The surface this nanobody covers is mostly helical: a helix near the target's N-terminus, the loop after it and a later helical stretch, with a small contribution from a strand. The target is a cyclic nucleotide-binding domain-containing protein from Flavobacteriales.

Target sequence: MSEIFKRYFQNALPGLTEEKFSLILEKSTLIRLQRKEVICRQGDICTSKIFVSKGLLRNYSTSEDGNEHILQFVNEMSWTTDPESFYNNTSSKLTIEALEPSEIFAFNLNDFNQLRDEIPTLSIFIEELLTRKSMEINNRLLVNISSTPEDKYLHFVKNHPDLLSRVPLHMIASYLGMSRETLSRVRRQILKTV

Starting nanobody sequence: DVQLVESGGGLVQAGGSLRLSCAASGFTFELYRLYWGRQAPGKGREWVSGISWSGGETAYAKSVKGRFTISRDNAKNTLYLQMNNLKPEDTALYYCARQGGSPPNKWYWGQGTQVTVSS

Computed backbone of the complex, before any changes:
Amino acid sequence: MSEIFKRYFQNALPGLTEEKFSLILEKSTLIRLQRKEVICRQGDICTSKIFVSKGLLRNYSTSEDGNEHILQFVNEMSWTTDPESFYNNTSSKLTIEALEPSEIFAFNLNDFNQLRDEIPTLSIFIEELLTRKSMEINNRLLVNISSTPEDKYLHFVKNHPDLLSRVPLHMIASYLGMSRETLSRVRRQILKTV
Amino acid sequence: DVQLVESGGGLVQAGGSLRLSCAASGFTFELYRLYWGRQAPGKGREWVSGISWSGGETAYAKSVKGRFTISRDNAKNTLYLQMNNLKPEDTALYYCARQGGSPPNKWYWGQGTQVTVSS
């Protein structure tokens, strides 16, 4: 259980001592989620920065008409939160939900800040995580604005091969900003050209 | 293809200064955080300093904070360590390191450059 979490930090932070890893573990809360359980609900304050050690989560926003708009899928060894809500203590724009049985490690803001003070290399790592997330978001926005449905699908398959067998087709369609019918047609068309 | 080549080590008297360089090739330098580590004779590896990809965040081990300064020049693909007020306990093989990616999976290390501080 904690060995996956431990190895992640040992790989991420140089010279991480047993004592400093024990502090990281102490400041975290292990939470087990069943499929469809929610760790952060839209409209509430998202008080946790979340590491996924097992399973799969999604972040989505529900519009007034009841439609769900998926912003990201969060698989193993990945982080998620609503940053505006987590850092500013404001109402979350996102729901974070387990798509399968999941195990996560949650950190509140105060404990996360204490860890950064106690472990100087953690701040460098956090800056890198935030920067990579920003680049990922910008690239995804560019794809959504400028790509055909076919290219959106091919980009998804290339970059997220593990999700094709784990995520229902209608959720992939929502993530790509197209209807399920369009996605099904695109998949059939790609198969015909092979 | 990842290569990290340290230079600038040598023999120096206590209280003196040295500037280490790490020339990098085989990867997009400006996308990676970088570190200096050291290994004294008969001791395990010890991290010394780290710097974010942009240079906006730096970190130092307590034993060197205030005496060592890490910097990077992304245009020259070079990492630096300015070492001032050197002490005999700073004697070690100094090496630079790059983390392998996301998720973290592998460290790439240089061969190191020897720093010897005489009393």

All structures here are computed rather than measured, as is each verdict on whether a substitution helps binding, harms it or leaves it alone. Residues are numbered sequentially along each chain, not by an antibody scheme. Each step alters the best nanobody so far, called the parent, and is compared with it.

Q: What does Tyr35Arg, in CDR1, do?

A: The variant is predicted to bind far worse. The parent's tyrosine rests against the target's Pro14 and Thr121, whereas the arginine variant cannot be placed reliably on the target. A flexible, charged side chain is probably a poor replacement for a ring on this uncharged patch. Tyr35 stays.

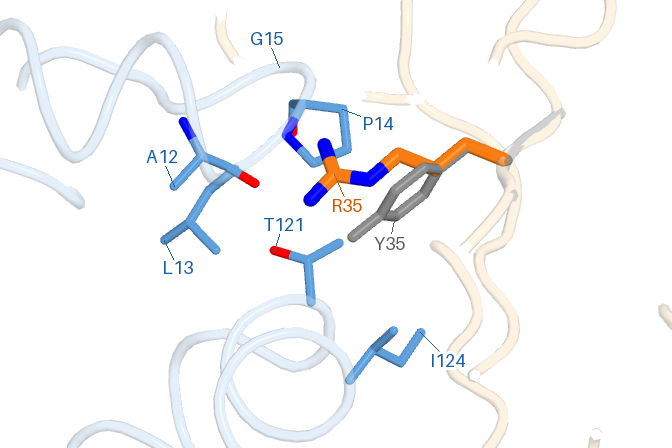
Tyr35Arg is laid onto the parent's pose, with the old side chain gray, the new one orange and target residues, including Pro14 and Thr121, blue. The close-ups each come from a single predicted structure, whose polar contacts are dashed; some don't hold up in repeat predictions, and the text doesn't count them.

Q: How does Asn105Tyr, in CDR3, fare?

A: It is predicted to bind better and becomes the parent. Asparagine only grazes the target's Asn11. Tyrosine hydrogen-bonds to the target's Tyr8 and lies against Tyr8, Asn11, Ala12 and Phe125, so its ring probably fills a partly aromatic site. Nearby, the binder's Pro104 gives up its contacts with target Tyr8 and Asn11, while its Gly101 gains a backbone hydrogen bond to target Arg132.

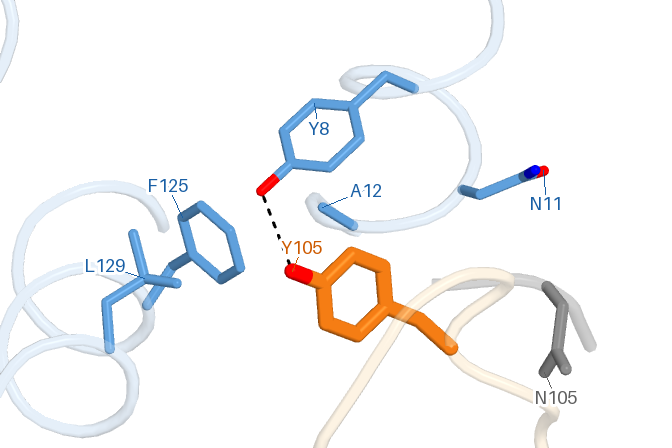
Asn105Tyr is shown with the target's Tyr8, Asn11, Ala12 and Phe125.

Q: What follows from Gly50Glu/Ser52Asp, in CDR2?

A: The pair is predicted to bind much worse and is dropped. In the parent, Gly50 just brushes the target's Ile124, while Ser52 touches target Ile124 and Glu127 and hydrogen-bonds to the latter. The variant yields no dependable model of the complex. New acids near that glutamate may be repelled, but this step cannot separate their effects.

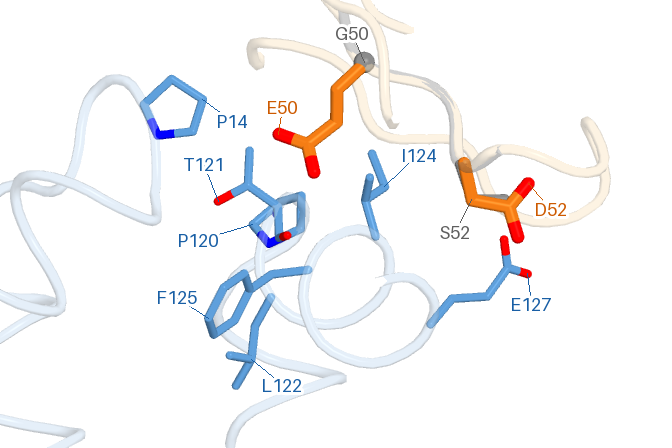
Gly50Glu/Ser52Asp is laid onto the parent's pose near the target's Thr121, Ile124 and Glu127.

Q: And Ala59Met, further along CDR2?

A: This variant is predicted to bind far worse, so alanine remains. Its methyl group sits against the target's Pro120, and with methionine the nanobody's placement becomes uncertain. There may be too little room for the longer side chain.

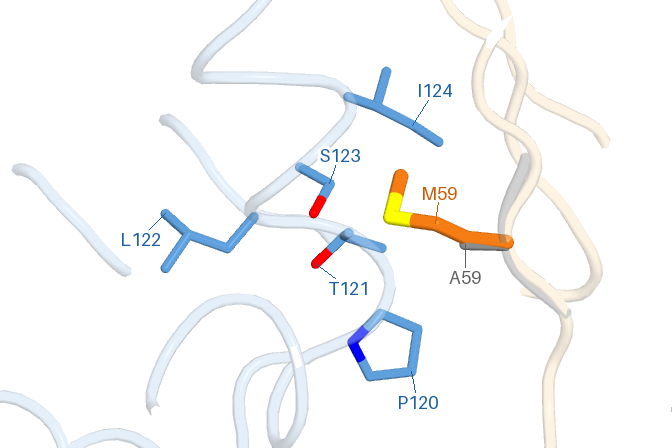
Ala59Met is overlaid on the parent's pose beside the target's Pro120, Thr121 and Ile124.

Q: What happens with Arg33Trp, in CDR1?

A: The nanobody is predicted to bind far worse. Arg33 forms a salt bridge and a backbone hydrogen bond with the target's Glu128, hydrogen-bonds to the backbone of target Ala12, and lies along target Ile124, Phe125 and Glu128. Tryptophan gives no trustworthy arrangement, plausibly because it lacks the charge and flexible reach that link these two helices. Arginine is kept.

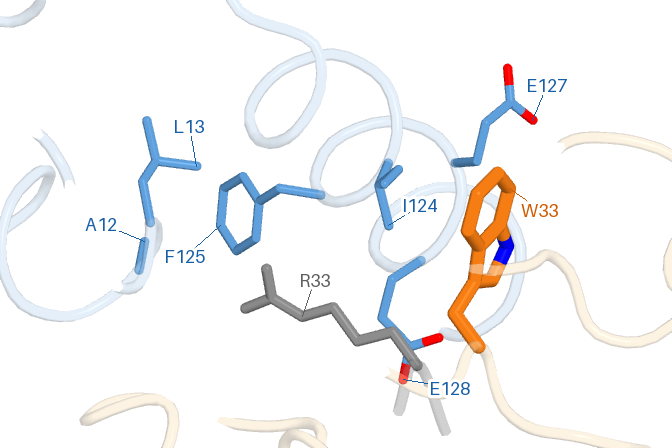
Arg33Trp appears with the target's Ala12, Ile124, Phe125 and Glu128.

Q: How does Gly50Ala/Ser52Met compare with the parent?

A: It is predicted to bind much worse and is set aside, with no reliable complex to inspect. Methionine cannot donate the hydrogen bond that Ser52 offers the target's Glu127, and alanine adds bulk where Gly50 skims target Ile124. Either substitution, or both, could be responsible.

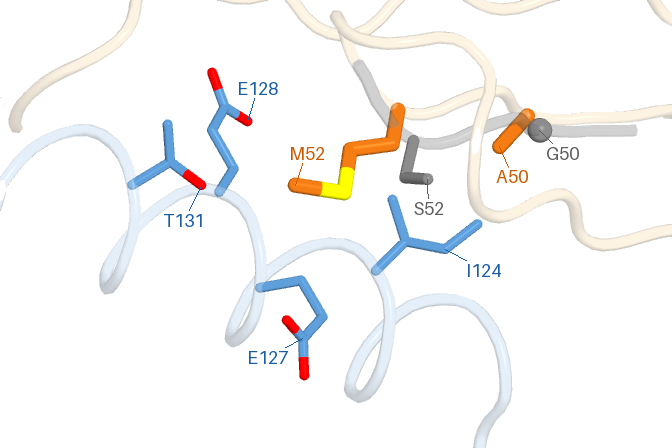
Gly50Ala/Ser52Met is shown near the target's Ile124, Glu127, Glu128 and Thr131.

Q: What about Ser52Tyr on its own?

A: It is predicted to bind far worse, and serine stays. Serine fits against the target's Ile124 and bonds to Glu127, but the tyrosine variant has no convincing position on the target. Tyrosine also has a hydroxyl, yet its ring probably carries that group too far out and crowds the helix.

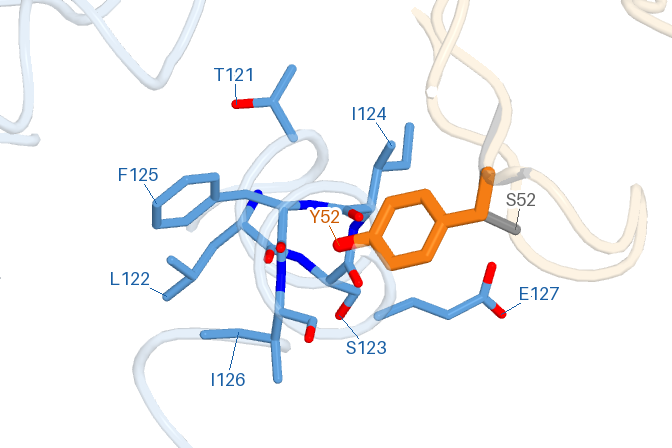
Ser52Tyr is laid onto the parent's pose alongside the target's Ser123, Ile124 and Glu127.

Q: What does Leu31Gln/Glu57Lys, spanning CDR1 and CDR2, do?

A: This variant is predicted to bind better, and both substitutions carry forward. Gln31 keeps leucine's backbone hydrogen bond to the target's Arg132, though in this model it loses the contact with target Met135. Lys57 still touches target Ile124 but gives up glutamate's salt bridge to Arg116 and its contact with Ser123. These losses do not explain the gain. Lysine may suit the negative charge around the target's Glu127, but neither substitution can be credited alone.

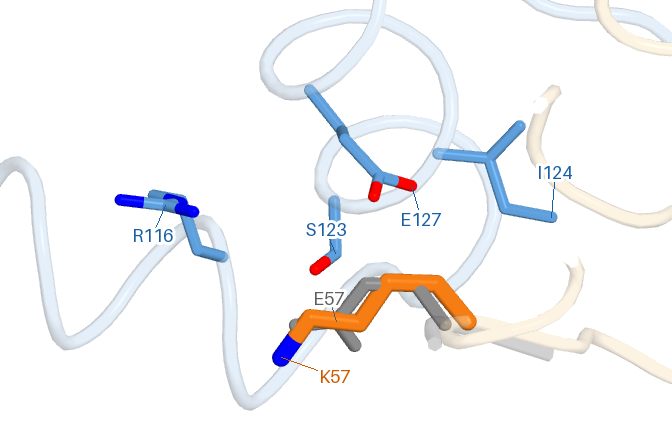
Glu57Lys is shown with the target's Arg116, Ser123, Ile124 and Glu127.

Q: How does Ser54Asp, in CDR2, turn out?

A: With aspartate, the nanobody is predicted to bind far worse. Ser54 hydrogen-bonds to the target's Glu127, and the variant cannot be modelled on the target with confidence. Replacing a hydrogen-bond donor with an acid probably turns attraction into repulsion. Serine is retained.

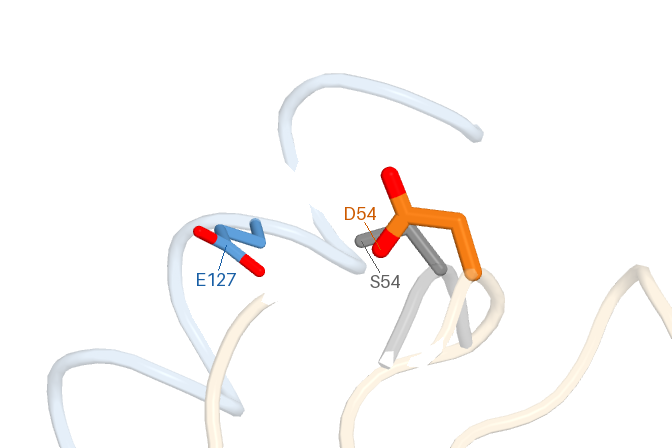
Ser54Asp is shown beside the target's Glu127.

Q: What is the effect of Ser52Val?

A: The variant is predicted to bind much worse and is not kept. Valine touches the target's Ile124 and Glu127 but lacks serine's hydrogen bond to the glutamate. The binder's Ser54 also loses its bond to that residue, Trp53 loses contact with it, and Arg33 loses its backbone bond to target Glu128. The binder's Lys57 gains a hydrogen bond to target Ser123 but nears the positive Arg116. Ser52 seems to support a wider polar network.

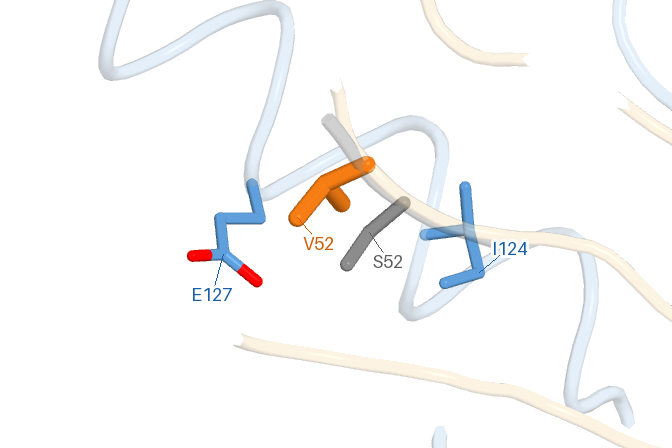
Ser52Val appears with the target's Ile124 and Glu127.

Q: And Ser52Ile?

A: It too is predicted to bind far worse, leaving the parent unchanged. Isoleucine meets the target's Ile124 and Glu127, but the hydrogen bonds from binder positions 52 and 54 to that glutamate again disappear. Nonpolar contact apparently cannot make up for them.

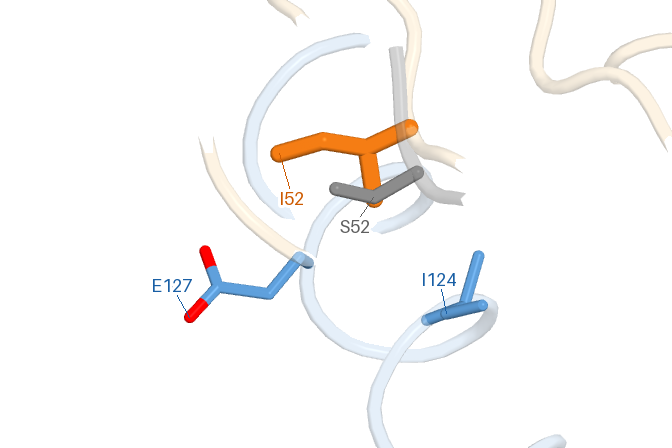
Ser52Ile is shown next to the target's Ile124 and Glu127.

Q: What does Arg33His do?

A: The histidine variant is predicted to bind far worse, so arginine stays. No dependable complex emerges. Histidine is shorter and mostly neutral, so it probably cannot both pair with the target's Glu128 and reach the backbone of Ala12.

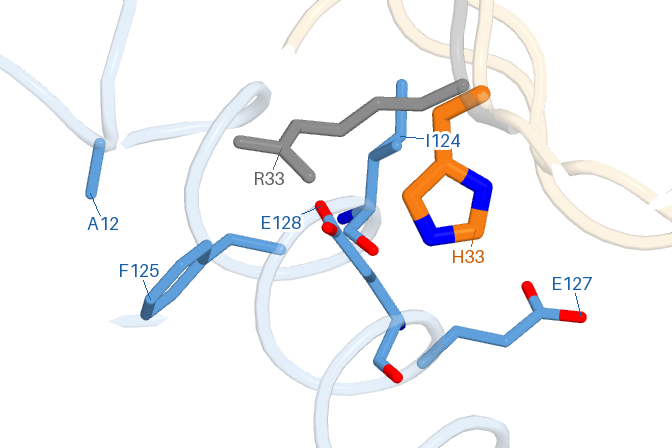
Arg33His is shown among the target's Ala12, Ile124, Phe125 and Glu128.

Q: How does Lys57Ile, in CDR2, fare?

A: It is predicted to bind worse, and lysine is kept. Lysine touches the target's Ile124, while isoleucine also reaches Ser123 and Glu127. However, the binder's Ser52 loses contact with target Ile124, and its Ala59 with target Thr121. Those shifts, or the loss of a positive charge near the target's Glu127, may outweigh the added packing.

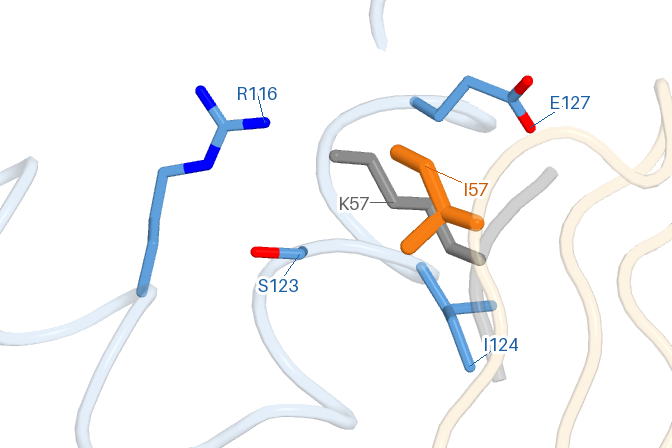
Lys57Ile appears with the target's Arg116, Ser123, Ile124 and Glu127.

Q: What comes of Arg33Glu/Trp107Val, in CDR1 and CDR3?

A: The combination is predicted to bind much worse and is discarded. Its placement on the target is uncertain. Glutamate reverses the charge that pairs with the target's Glu128, while valine removes the ring resting on target Pro14. The other Arg33 variants suggest that losing arginine could be enough, but the effect of Trp107Val alone is unknown.

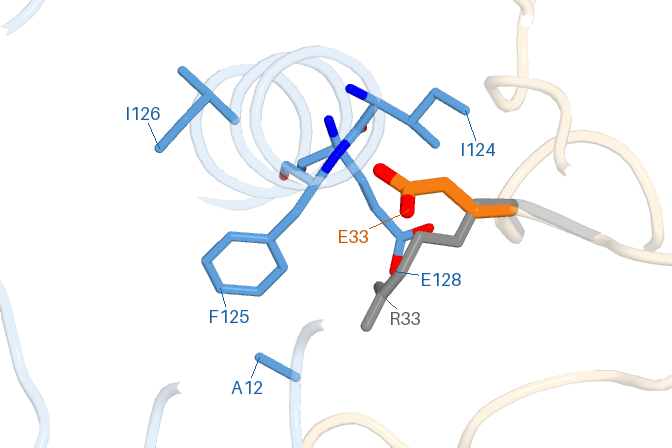
Arg33Glu is laid onto the parent's pose near the target's Ala12, Phe125 and Glu128.

Q: What happens with Trp53Leu, in CDR2?

A: The variant is predicted to bind better and becomes the parent. Tryptophan touches the target's Glu127 and hydrogen-bonds to Thr131. Leucine gives up that bond but nestles against target Glu127, Glu128 and Thr131, and the binder's Ser54 adds a backbone hydrogen bond to Glu127. The smaller side chain may let the loop fit the helix more closely, even though the binder's Lys57 now approaches the like-charged target Arg116.

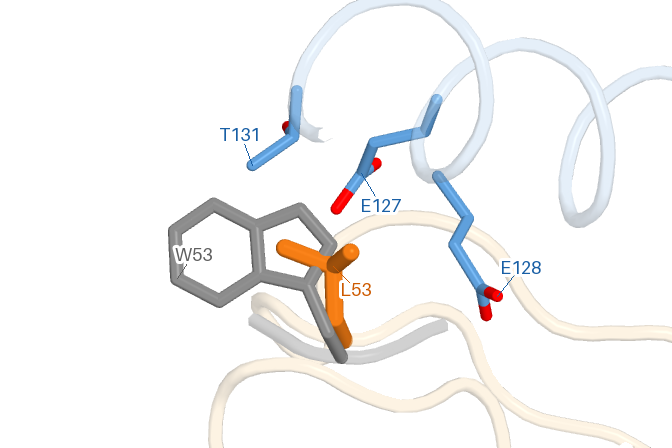
Trp53Leu is shown with the target's Glu127, Glu128 and Thr131.

Q: What does Tyr105Ile, in CDR3, do?

A: This nanobody is predicted to bind worse, so tyrosine remains. Isoleucine only brushes the target's Asn11, losing the hydrogen bond to Tyr8 and the ring's packing across Tyr8, Asn11, Ala12 and Phe125. The binder's Gly101 also loses its backbone bond to target Arg132. Hydrophobic character alone appears insufficient here.

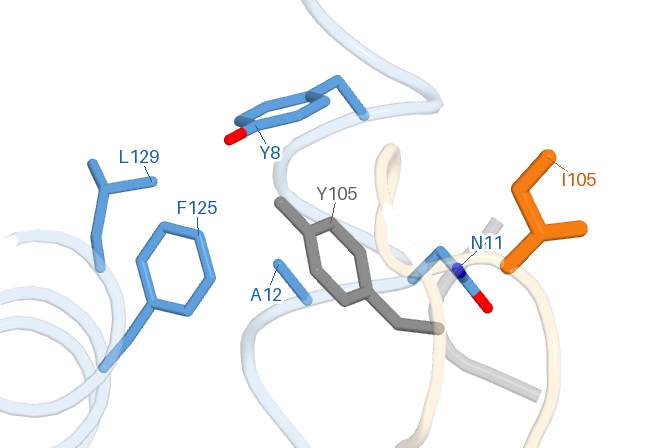
Tyr105Ile appears beside the target's Tyr8, Asn11, Ala12 and Phe125.

Q: How about Gly100Asn, also in CDR3?

A: It is predicted to bind about as well as the parent, which is retained. Glycine scarcely meets the target's Glu128, and asparagine makes no consistent contact, so there is probably little to gain or lose in this exchange.

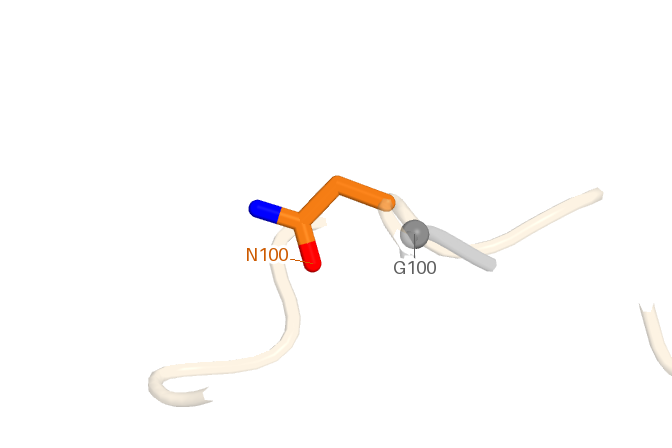
Gly100Asn is shown with no target residue close enough to be drawn.

Q: What is the effect of Ile51Phe, in CDR2?

A: The variant is predicted to bind far worse and is dropped. Both side chains only graze the target's Ile124, so direct contacts do not explain this. Elsewhere, the binder's Trp47, Leu53 and Ala59 gain contacts, but CDR1 loses its packing against target Met135 and Arg132 and its backbone bond to Glu128. The larger ring may shift how the loops sit.

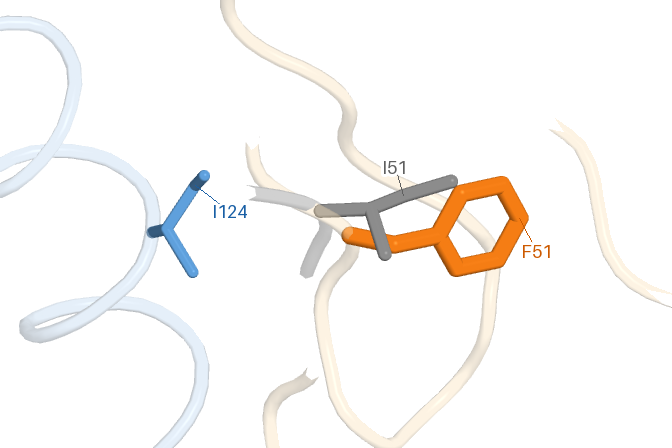
Ile51Phe is shown near the target's Ile124.

The best design overall carries Leu31Gln/Trp53Leu/Glu57Lys/Asn105Tyr. It is predicted to bind far better than the starting nanobody, and its interface is modelled with confidence.

Final sequence: DVQLVESGGGLVQAGGSLRLSCAASGFTFEQYRLYWGRQAPGKGREWVSGISLSGGKTAYAKSVKGRFTISRDNAKNTLYLQMNNLKPEDTALYYCARQGGSPPYKWYWGQGTQVTVSS

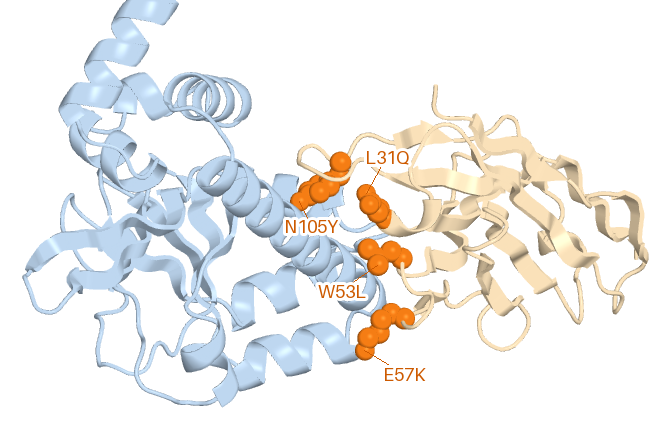
The whole final complex shows the target in pale blue and the binder in pale orange, with the side chains that differ from the start as orange spheres.

Against this target, the predictions favor a binder with arginine at 33, linking target Glu128 to the backbone of Ala12, and small hydrogen-bonding serines at 52 and 54, facing target Glu127. They favor tyrosine at 105 for the target's Tyr8 and Phe125 patch, tyrosine at 35 against its Pro14, and leucine over tryptophan at 53. The binder's Trp47 and Trp107 also cover that proline, though neither is tested alone. Gln31 and Lys57 are favored as a pair, with lysine preferred to isoleucine at 57.

The predictions argue against placing acids opposite the target's Glu127 and Glu128, replacing the binder's Arg33, or adding bulk at its positions 51, 52 and 59. They also disfavor trading the hydroxyl of the binder's Ser52 for nonpolar contact, even when the new side chain fits.